Student: What surface does this minibinder cover on its target, an endonuclease/exonuclease/phosphatase protein?

The target is: MKILTVNVHAWLEENQMEKIDILARTIAEKQYDVIAMQEVNQLMNNKIIFDDIREENYAWVLLETLQKYTDTDYYLHWSNSHIGFGKYNEGVAVITRHKIKAEDEFYCTFAQSVRTISARRIVSITINYEGQDIEFYSCHMNLPNCETEDMGKNIQTILNRTQNSNLKILMGDFNTDAIGNVAAYENILSQGLFDTYVMAEKKDDGITVDKSIHGWDNDKAKKRLDYIFSNKELKVKESKVIFNNKNKEIVSDHFGIEVKIEF

The starting binder is: MRRRADAGELRLLLFRLRQPLNRFQRNGRRRRVTLDLDYPLTDDVIRRLRNDLPGLNIRIDRDDRDDRRYRYEFEFDDDGLRIRARRR

This is the structural model for those sequences.
Amino acid sequence: MKILTVNVHAWLEENQMEKIDILARTIAEKQYDVIAMQEVNQLMNNKIIFDDIREENYAWVLLETLQKYTDTDYYLHWSNSHIGFGKYNEGVAVITRHKIKAEDEFYCTFAQSVRTISARRIVSITINYEGQDIEFYSCHMNLPNCETEDMGKNIQTILNRTQNSNLKILMGDFNTDAIGNVAAYENILSQGLFDTYVMAEKKDDGITVDKSIHGWDNDKAKKRLDYIFSNKELKVKESKVIFNNKNKEIVSDHFGIEVKIEF
Amino acid sequence: MRRRADAGELRLLLFRLRQPLNRFQRNGRRRRVTLDLDYPLTDDVIRRLRNDLPGLNIRIDRDDRDDRRYRYEFEFDDDGLRIRARRR
């Protein structure tokens, strides 16, 4: 199984359509089983296409672009977390080429209003993979010093959303630097999570941010903020950073994480 | 002469319809999608939809044949797929 997470910084990048094309061609080449995305924006006043998806939703445009490069059918689940920059519905998405057995969306945070920046929506899908039901969650979490939200409680809300023994894979931007804030990183693991980067037999440096990002204008350090966690130990063959100009071109202010898991 | 959809446009149409269809099949709730197309839904396109979305009863309202306005509403429910032309 090959899976990808990337904070796509939607509609805030220079050369946005070229970057979408790079991501689409990479998905077609790599044949990812599941993709999680964060900062998946749409203009909040655009016309509705389908359910809560509006014209020029980033994930919808990405999948439309992908149709140019593959005959593989991909399926999308997206949900709005909050209003961003006064004009976007900012959301999270999960994309898969497998049949979706179940899908879900919920706030993992105490805040449950799109008008509250600390409100974090989770989207999830369940697929059957080689006879096993696996749950995948796209996560865009608050900073560990957020005064109104507790990371441990938010993660437990995700883990307790379903009452089963399934493998659960939490993918995304946890806004927690494993290098610069080890205590907060360890607090995440203490919730019963395993880091696929740590389990990987082969890995690179794991750096997912290498320059200032919006809201972090004075921080230029290299950081590991993006993760693929599981609720069970896994045989992880490889963890690679992608879209960093060393492994595929830049598509966002975050790099992506690609993981290969054997079952 | 009516403009005809090419293979890429048909692929894209099927992708767009499969999203609400799959949700309808999963939970039984009526789903709608509204699409602006650069081509009309000709008999050839409808035949492709029947072939690639098997088991759906596909119905088109007769008023849906305004060839200058290719905005369509697609609705999935227990009666199958209903297609209506809309003003842009």

Tutor: It spans a target helix bearing W60, L63, E64 and Q67, a strand around Y75, and loops containing F50 and D73, so it meets aromatic side chains and several acids. The binder uses its first helix and first strand. Every structure and outcome here is computed, not measured.

Student: Do the binder mutations N22A and N57R make binding tighter or looser?

Tutor: Neither; predicted affinity is about the same. Alanine touches the target's Y75 as asparagine does, suggesting the amide is dispensable. Position 57 makes no lasting contact either way. The starting binder remains our working design, the best so far.

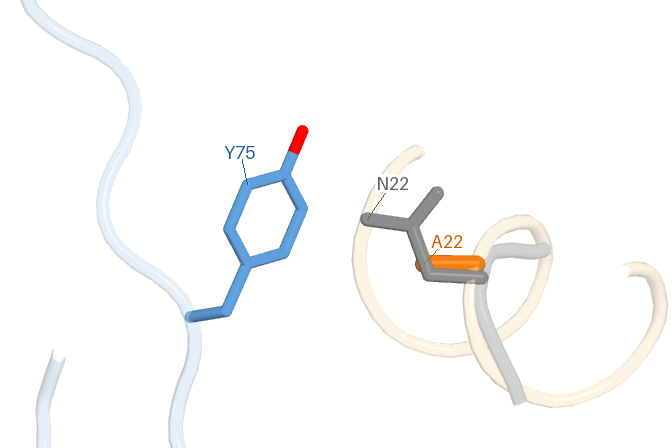
N22A beside the target's Y75, with the old side chain gray, the new one orange and target residues blue. The close-ups each come from a single predicted structure, whose polar contacts are dashed; some don't hold up in repeat predictions, and the text doesn't count them.

Student: True or false: F15E with R26K weakens binding.

Tutor: True, predicted binding is far weaker, with no reliable placement on the target. F15 normally nestles against the target's W60, L63, E64 and Q67, where glutamate would bring like charge near E64. R26 hydrogen-bonds to the target's I100 backbone and pairs with E103, which lysine may not manage together. Either mutation could be responsible.

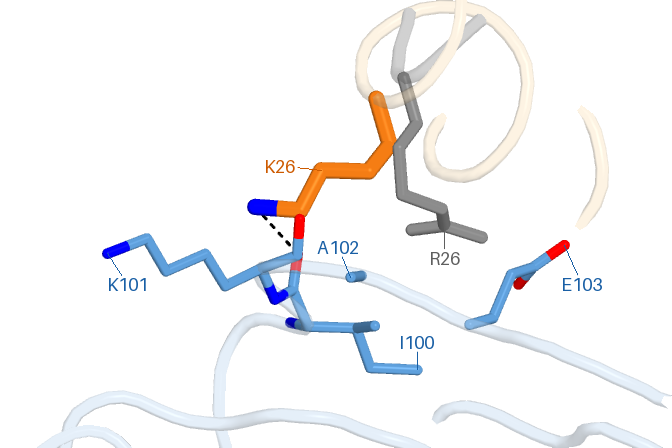
R26K near the target's I100, K101, A102 and E103.

Student: Is L12Y with R26F bad news?

Tutor: Yes, modelled binding suffers badly, and the binder's position becomes uncertain. Tyrosine may be too bulky where L12 rests against the target's E64 and Q67, and phenylalanine cannot replace R26's salt bridge.

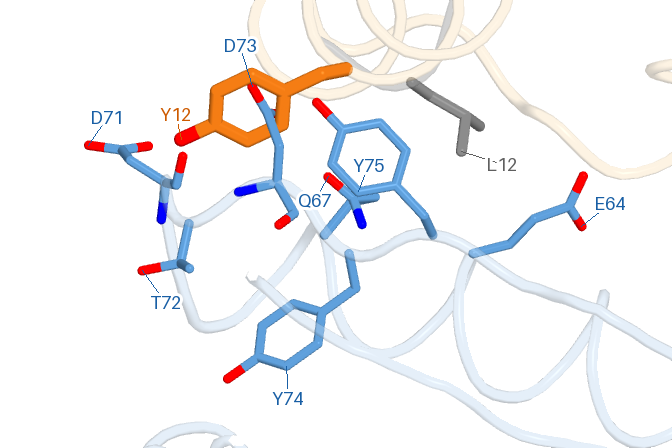
L12Y superimposed on the earlier pose, near the target's E64, Q67 and D71 through Y75.

Student: Could R18K and V33L give a tighter hold?

Tutor: Yes, the predicted hold is tighter. Lysine keeps the salt bridge to the target's D73. On the binder's first strand, L33 touches the target's I49, whereas valine also reaches F50; the binder's R31 now meets F50. These small shifts don't clearly explain the gain. Both mutations enter the working design.

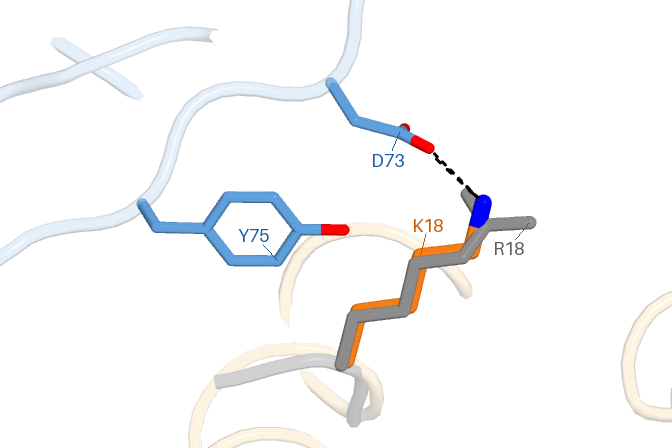
R18K beside the target's D73 and Y75.

Student: With F15D and R26N, tighter or looser?

Tutor: Much looser, by prediction. Aspartate keeps F15's contact with the target's Q67, but loses L63 and E64 and puts like charge near D73. N26 hydrogen-bonds to the target's I100 backbone and E103, yet forms no salt bridge. Lost hydrophobic contact and poorer charge matching plausibly both matter.

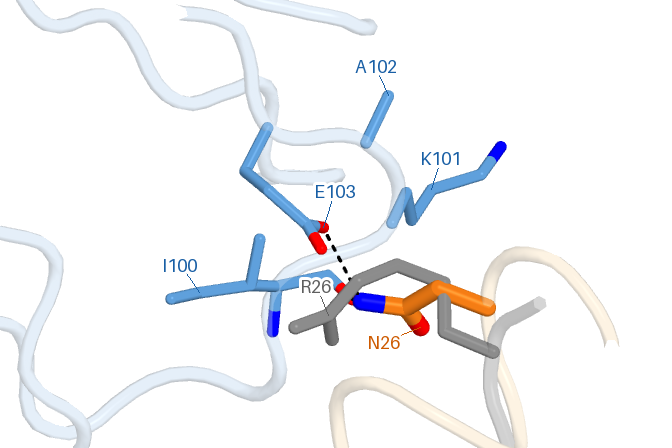
R26N near the target's I100, K101, A102 and E103.

Student: True or false: F15H, R16H, Q19M and R23W together reduce binding.

Tutor: True, predicted binding falls sharply, leaving no trustworthy pose. Besides replacing F15, this variant removes R16, which pairs with the target's E64; Q19, which hydrogen-bonds to the target's Y74 and L76 backbone; and R23, which pairs with the target's D51 and E103. No single loss can be blamed.

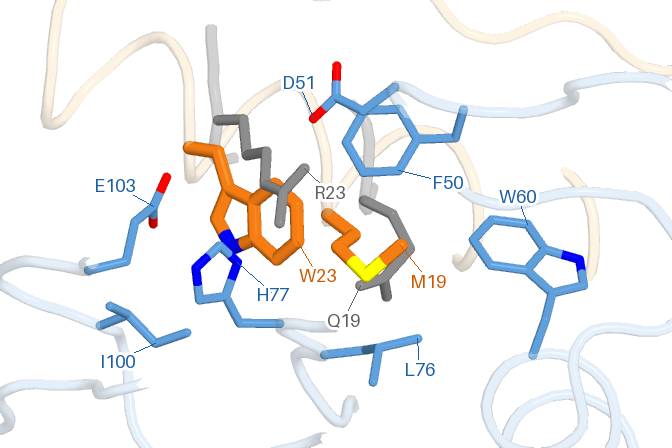
Q19M and R23W among the target's F50, D51, W60, L76, H77, I100 and E103.

Student: Do R23Y and R71Q spell trouble?

Tutor: Yes, expected binding suffers. Y23 keeps contact with the target's F50 and E103, still hydrogen-bonds to H77 and adds a bond to the L76 backbone, but the salt bridges to D51 and E103 vanish. Q71 removes a like charge near the target's K47. I infer that neither benefit makes up for the lost charge pairing.

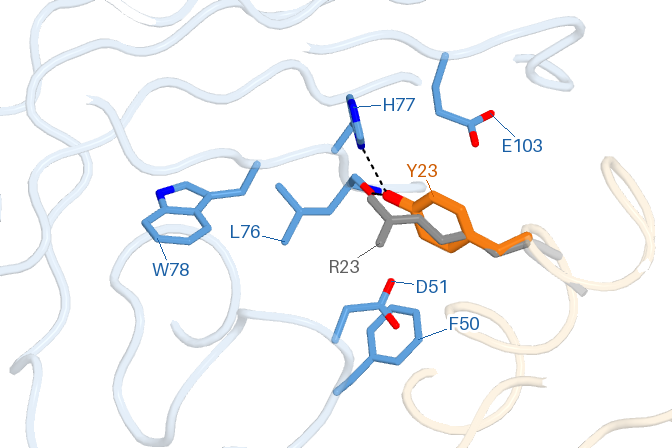
R23Y among the target's F50, D51, L76, H77, W78 and E103.

Student: Could K18E with R23L strengthen the grip?

Tutor: No, the modelled grip is far looser, and no dependable arrangement emerges. Position 18 would present an acid to the target's D73, while leucine offers nothing polar to its D51, H77 or E103. Both probably hurt.

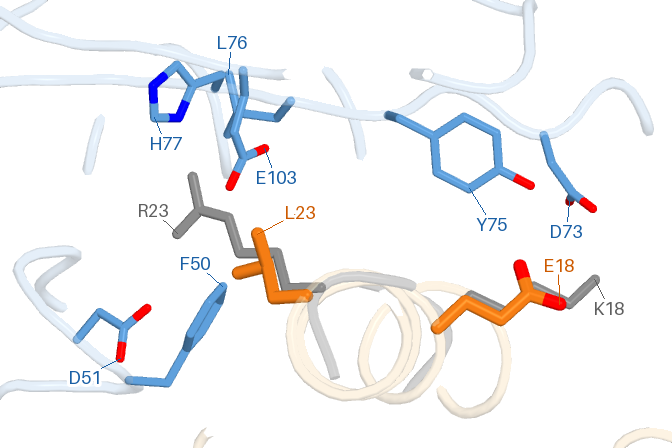
R23L and K18E near the target's F50, D51, D73, Y75, L76, H77 and E103.

Student: Which way do N22K and R26F move affinity?

Tutor: Steeply down in the prediction, with the docking unresolved. Lysine may crowd the target's Y75, where asparagine and alanine both fit. Phenylalanine again removes R26's polar links to the target's I100 and E103, though it isn't tested alone.

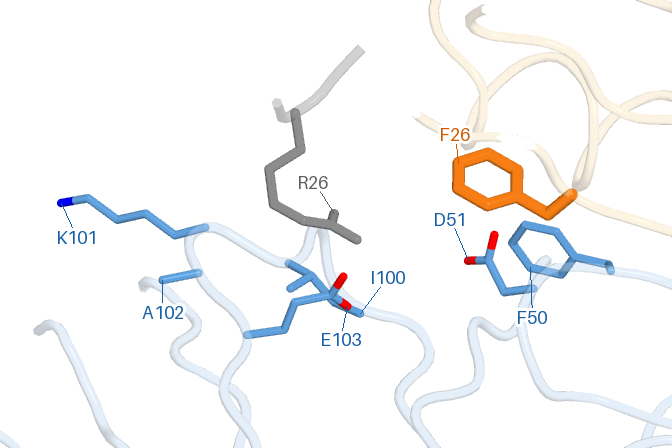
R26F superimposed on the earlier pose, near the target's F50, D51 and I100 through E103.

Student: True or false: L12Y with Q19Y binds less well.

Tutor: True, far less well as computed. Y12 gains a hydrogen bond to the target's E64 but leaves Q67, and the binder's R16 loses its salt bridge to E64. Y19 lies against the target's F50, W60 and L76 without glutamine's backbone hydrogen bonds, and the binder's R23 loses its bond to H77. The larger rings seem to disturb their neighbours.

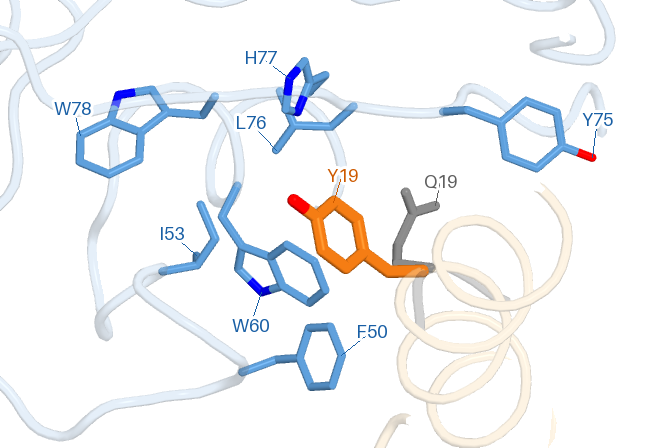
Q19Y among the target's F50, I53, W60 and Y75 through W78.

Student: Are R11N, R16Y, K18I and Q19S bad news together?

Tutor: Yes, predicted binding drops greatly, with no credible pose. The original R11, R16 and K18 pair with the target's D71, E64 and D73 respectively, and all become neutral. Serine is also probably too short to reach the backbone that Q19 bonds to.

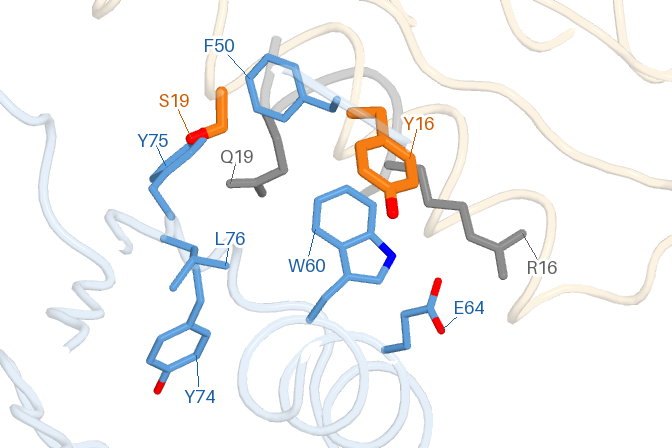
Q19S and R16Y superimposed on the earlier pose, near the target's F50, W60, E64 and Y74 through L76.

Student: Might K18R with P20K hold more tightly?

Tutor: No, the expected hold is much looser, and the binder has no well-defined position. Arginine at 18 already pairs with the target's D73 in the starting design, so suspicion falls on P20K. Proline sits against the target's F50, and a long, charged lysine could spoil that fit or alter the helix's shape.

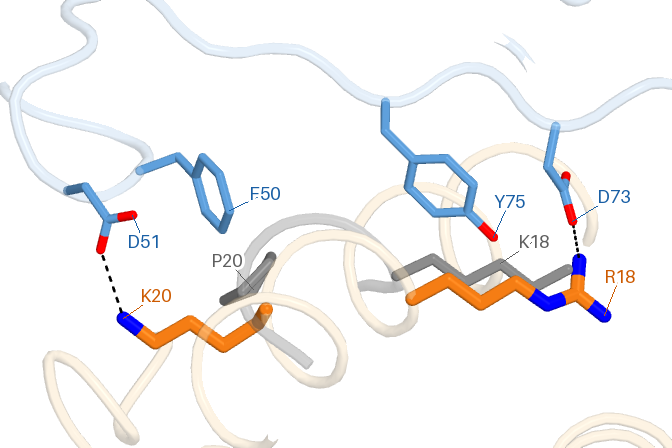
K18R and P20K near the target's F50, D51, D73 and Y75.

Student: Is the R11T and Q19V variant tighter or looser?

Tutor: Far looser in the model, which cannot place it reliably. Threonine gives up the salt bridge to the target's D71. Valine's side chain cannot hydrogen-bond to the target's Y74 and L76 backbone, and its branching suits helices poorly.

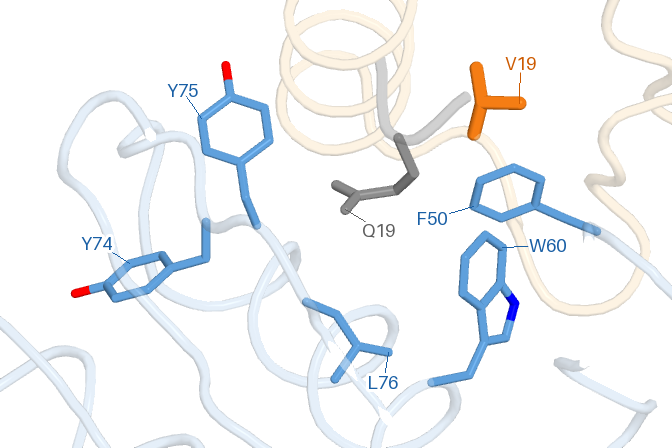
Q19V superimposed on the earlier pose, near the target's F50, W60 and Y74 through L76.

Student: True or false: R2S, A5P, G8L and N22A weaken binding.

Tutor: False; predicted binding improves. Where glycine makes no lasting contact, L8 leans against the target's Q67 and K68, extending the first helix's footprint. Loop positions 2 and 5 stay out of steady contact, and A22 still touches the target's Y75. Leucine is the likeliest contributor, though it isn't isolated. All four join the working design.

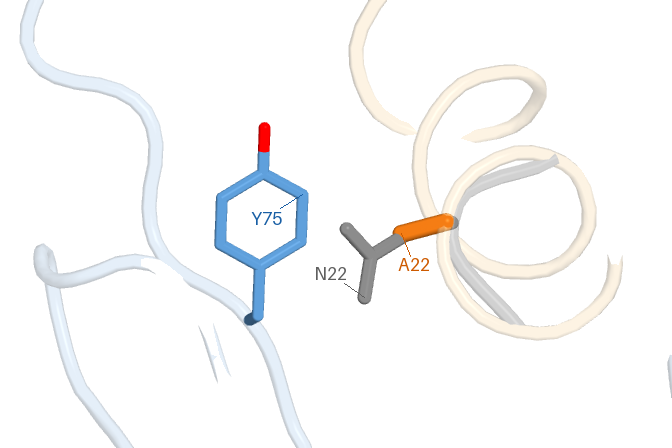
N22A beside the target's Y75.

Student: Does binding suffer with L8A, F15Y, R26K and R71K?

Tutor: Yes, heavily, according to the prediction. A8 no longer reaches the target's Q67 and K68. Y15 hydrogen-bonds to the target's Y74 backbone and touches D73, but leaves W60 and E64. K26 keeps the target's E103 as a salt-bridge partner while losing I100, and K71 remains a like charge near the target's K47. Even similar side chains can apparently shift the fit.

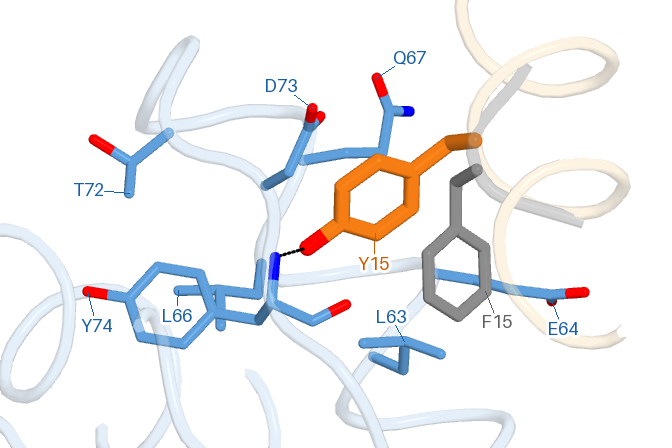
F15Y near the target's L63, E64, L66, Q67, T72, D73 and Y74.

Student: Could L8D, K18Y, Q19I and R26M tighten the hold?

Tutor: No, the computed hold is far weaker, without a convincing pose. Aspartate replaces the leucine lying against the target's Q67 and K68. The other mutations remove groups that pair with the target's D73 and E103 or bond to its backbone. Their separate costs are unknown.

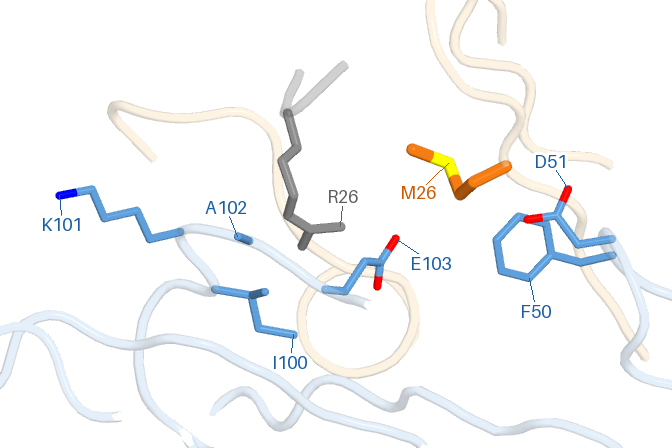
R26M superimposed on the earlier pose, near the target's F50, D51 and I100 through E103.

Student: And I58V with R88L, tighter or looser?

Tutor: Neither; predicted affinity roughly matches the working design, which stays unchanged. Position 58, in the binder's second strand, and position 88, at its tail, have no sustained target contact before or after.

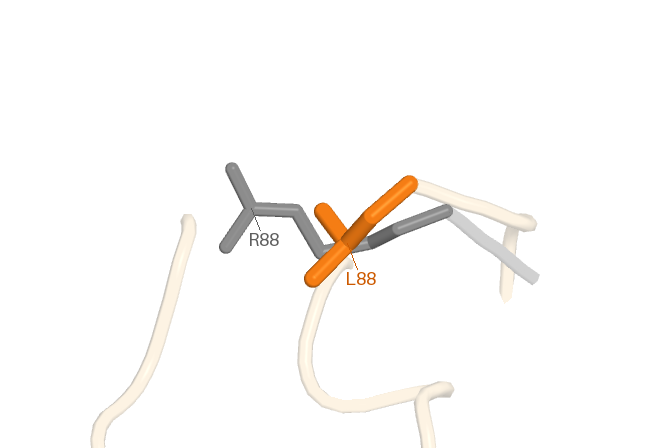
R88L, with no target residue close enough to draw.

Student: Which design is best overall?

Tutor: The one carrying R2S, A5P, G8L, R18K, N22A and V33L. It is predicted to bind better than the start, with a confidently modelled interface.

Its sequence is: MSRRPDALELRLLLFRLKQPLARFQRNGRRRRLTLDLDYPLTDDVIRRLRNDLPGLNIRIDRDDRDDRRYRYEFEFDDDGLRIRARRR

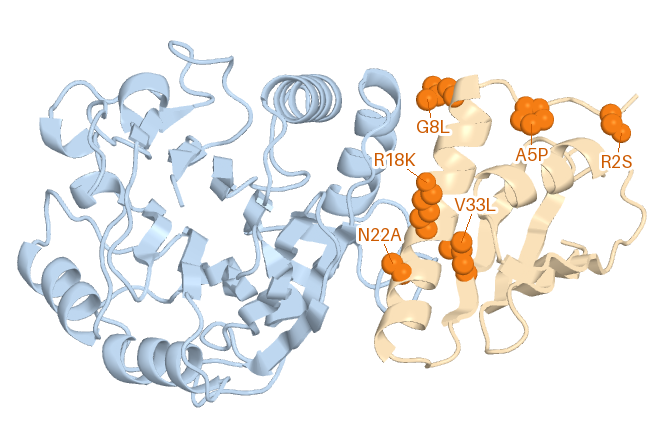
The final complex, with the target pale blue, the binder pale orange and side chains that differ from the start as orange spheres.

Student: So what does this target want from a binder?

Tutor: The predictions favor a helix with a hydrophobic centre flanked by positive charges. The binder's L8, L12 and F15 cover the target's helix, and P20 meets its F50. The binder's Q19 sits among the target's aromatic rings while hydrogen-bonding to the Y74 and L76 backbone.

The binder's R11, R16 and K18 pair with the target's D71, E64 and D73, while R23 and R26 reach E103, and R23 and R31 reach D51. On the binder's strand, L33 touches the target's I49, and T34 bonds to it backbone to backbone. Alanine suffices at binder position 22, and positions 57, 58 and 88 appear tolerant.

The predictions argue against acids at binder positions 15 and 18, tyrosine at 12, lysine at 20, and replacing F15, Q19, R23 or R26. Since mutations always come in groups, these preferences are inferences from the combinations.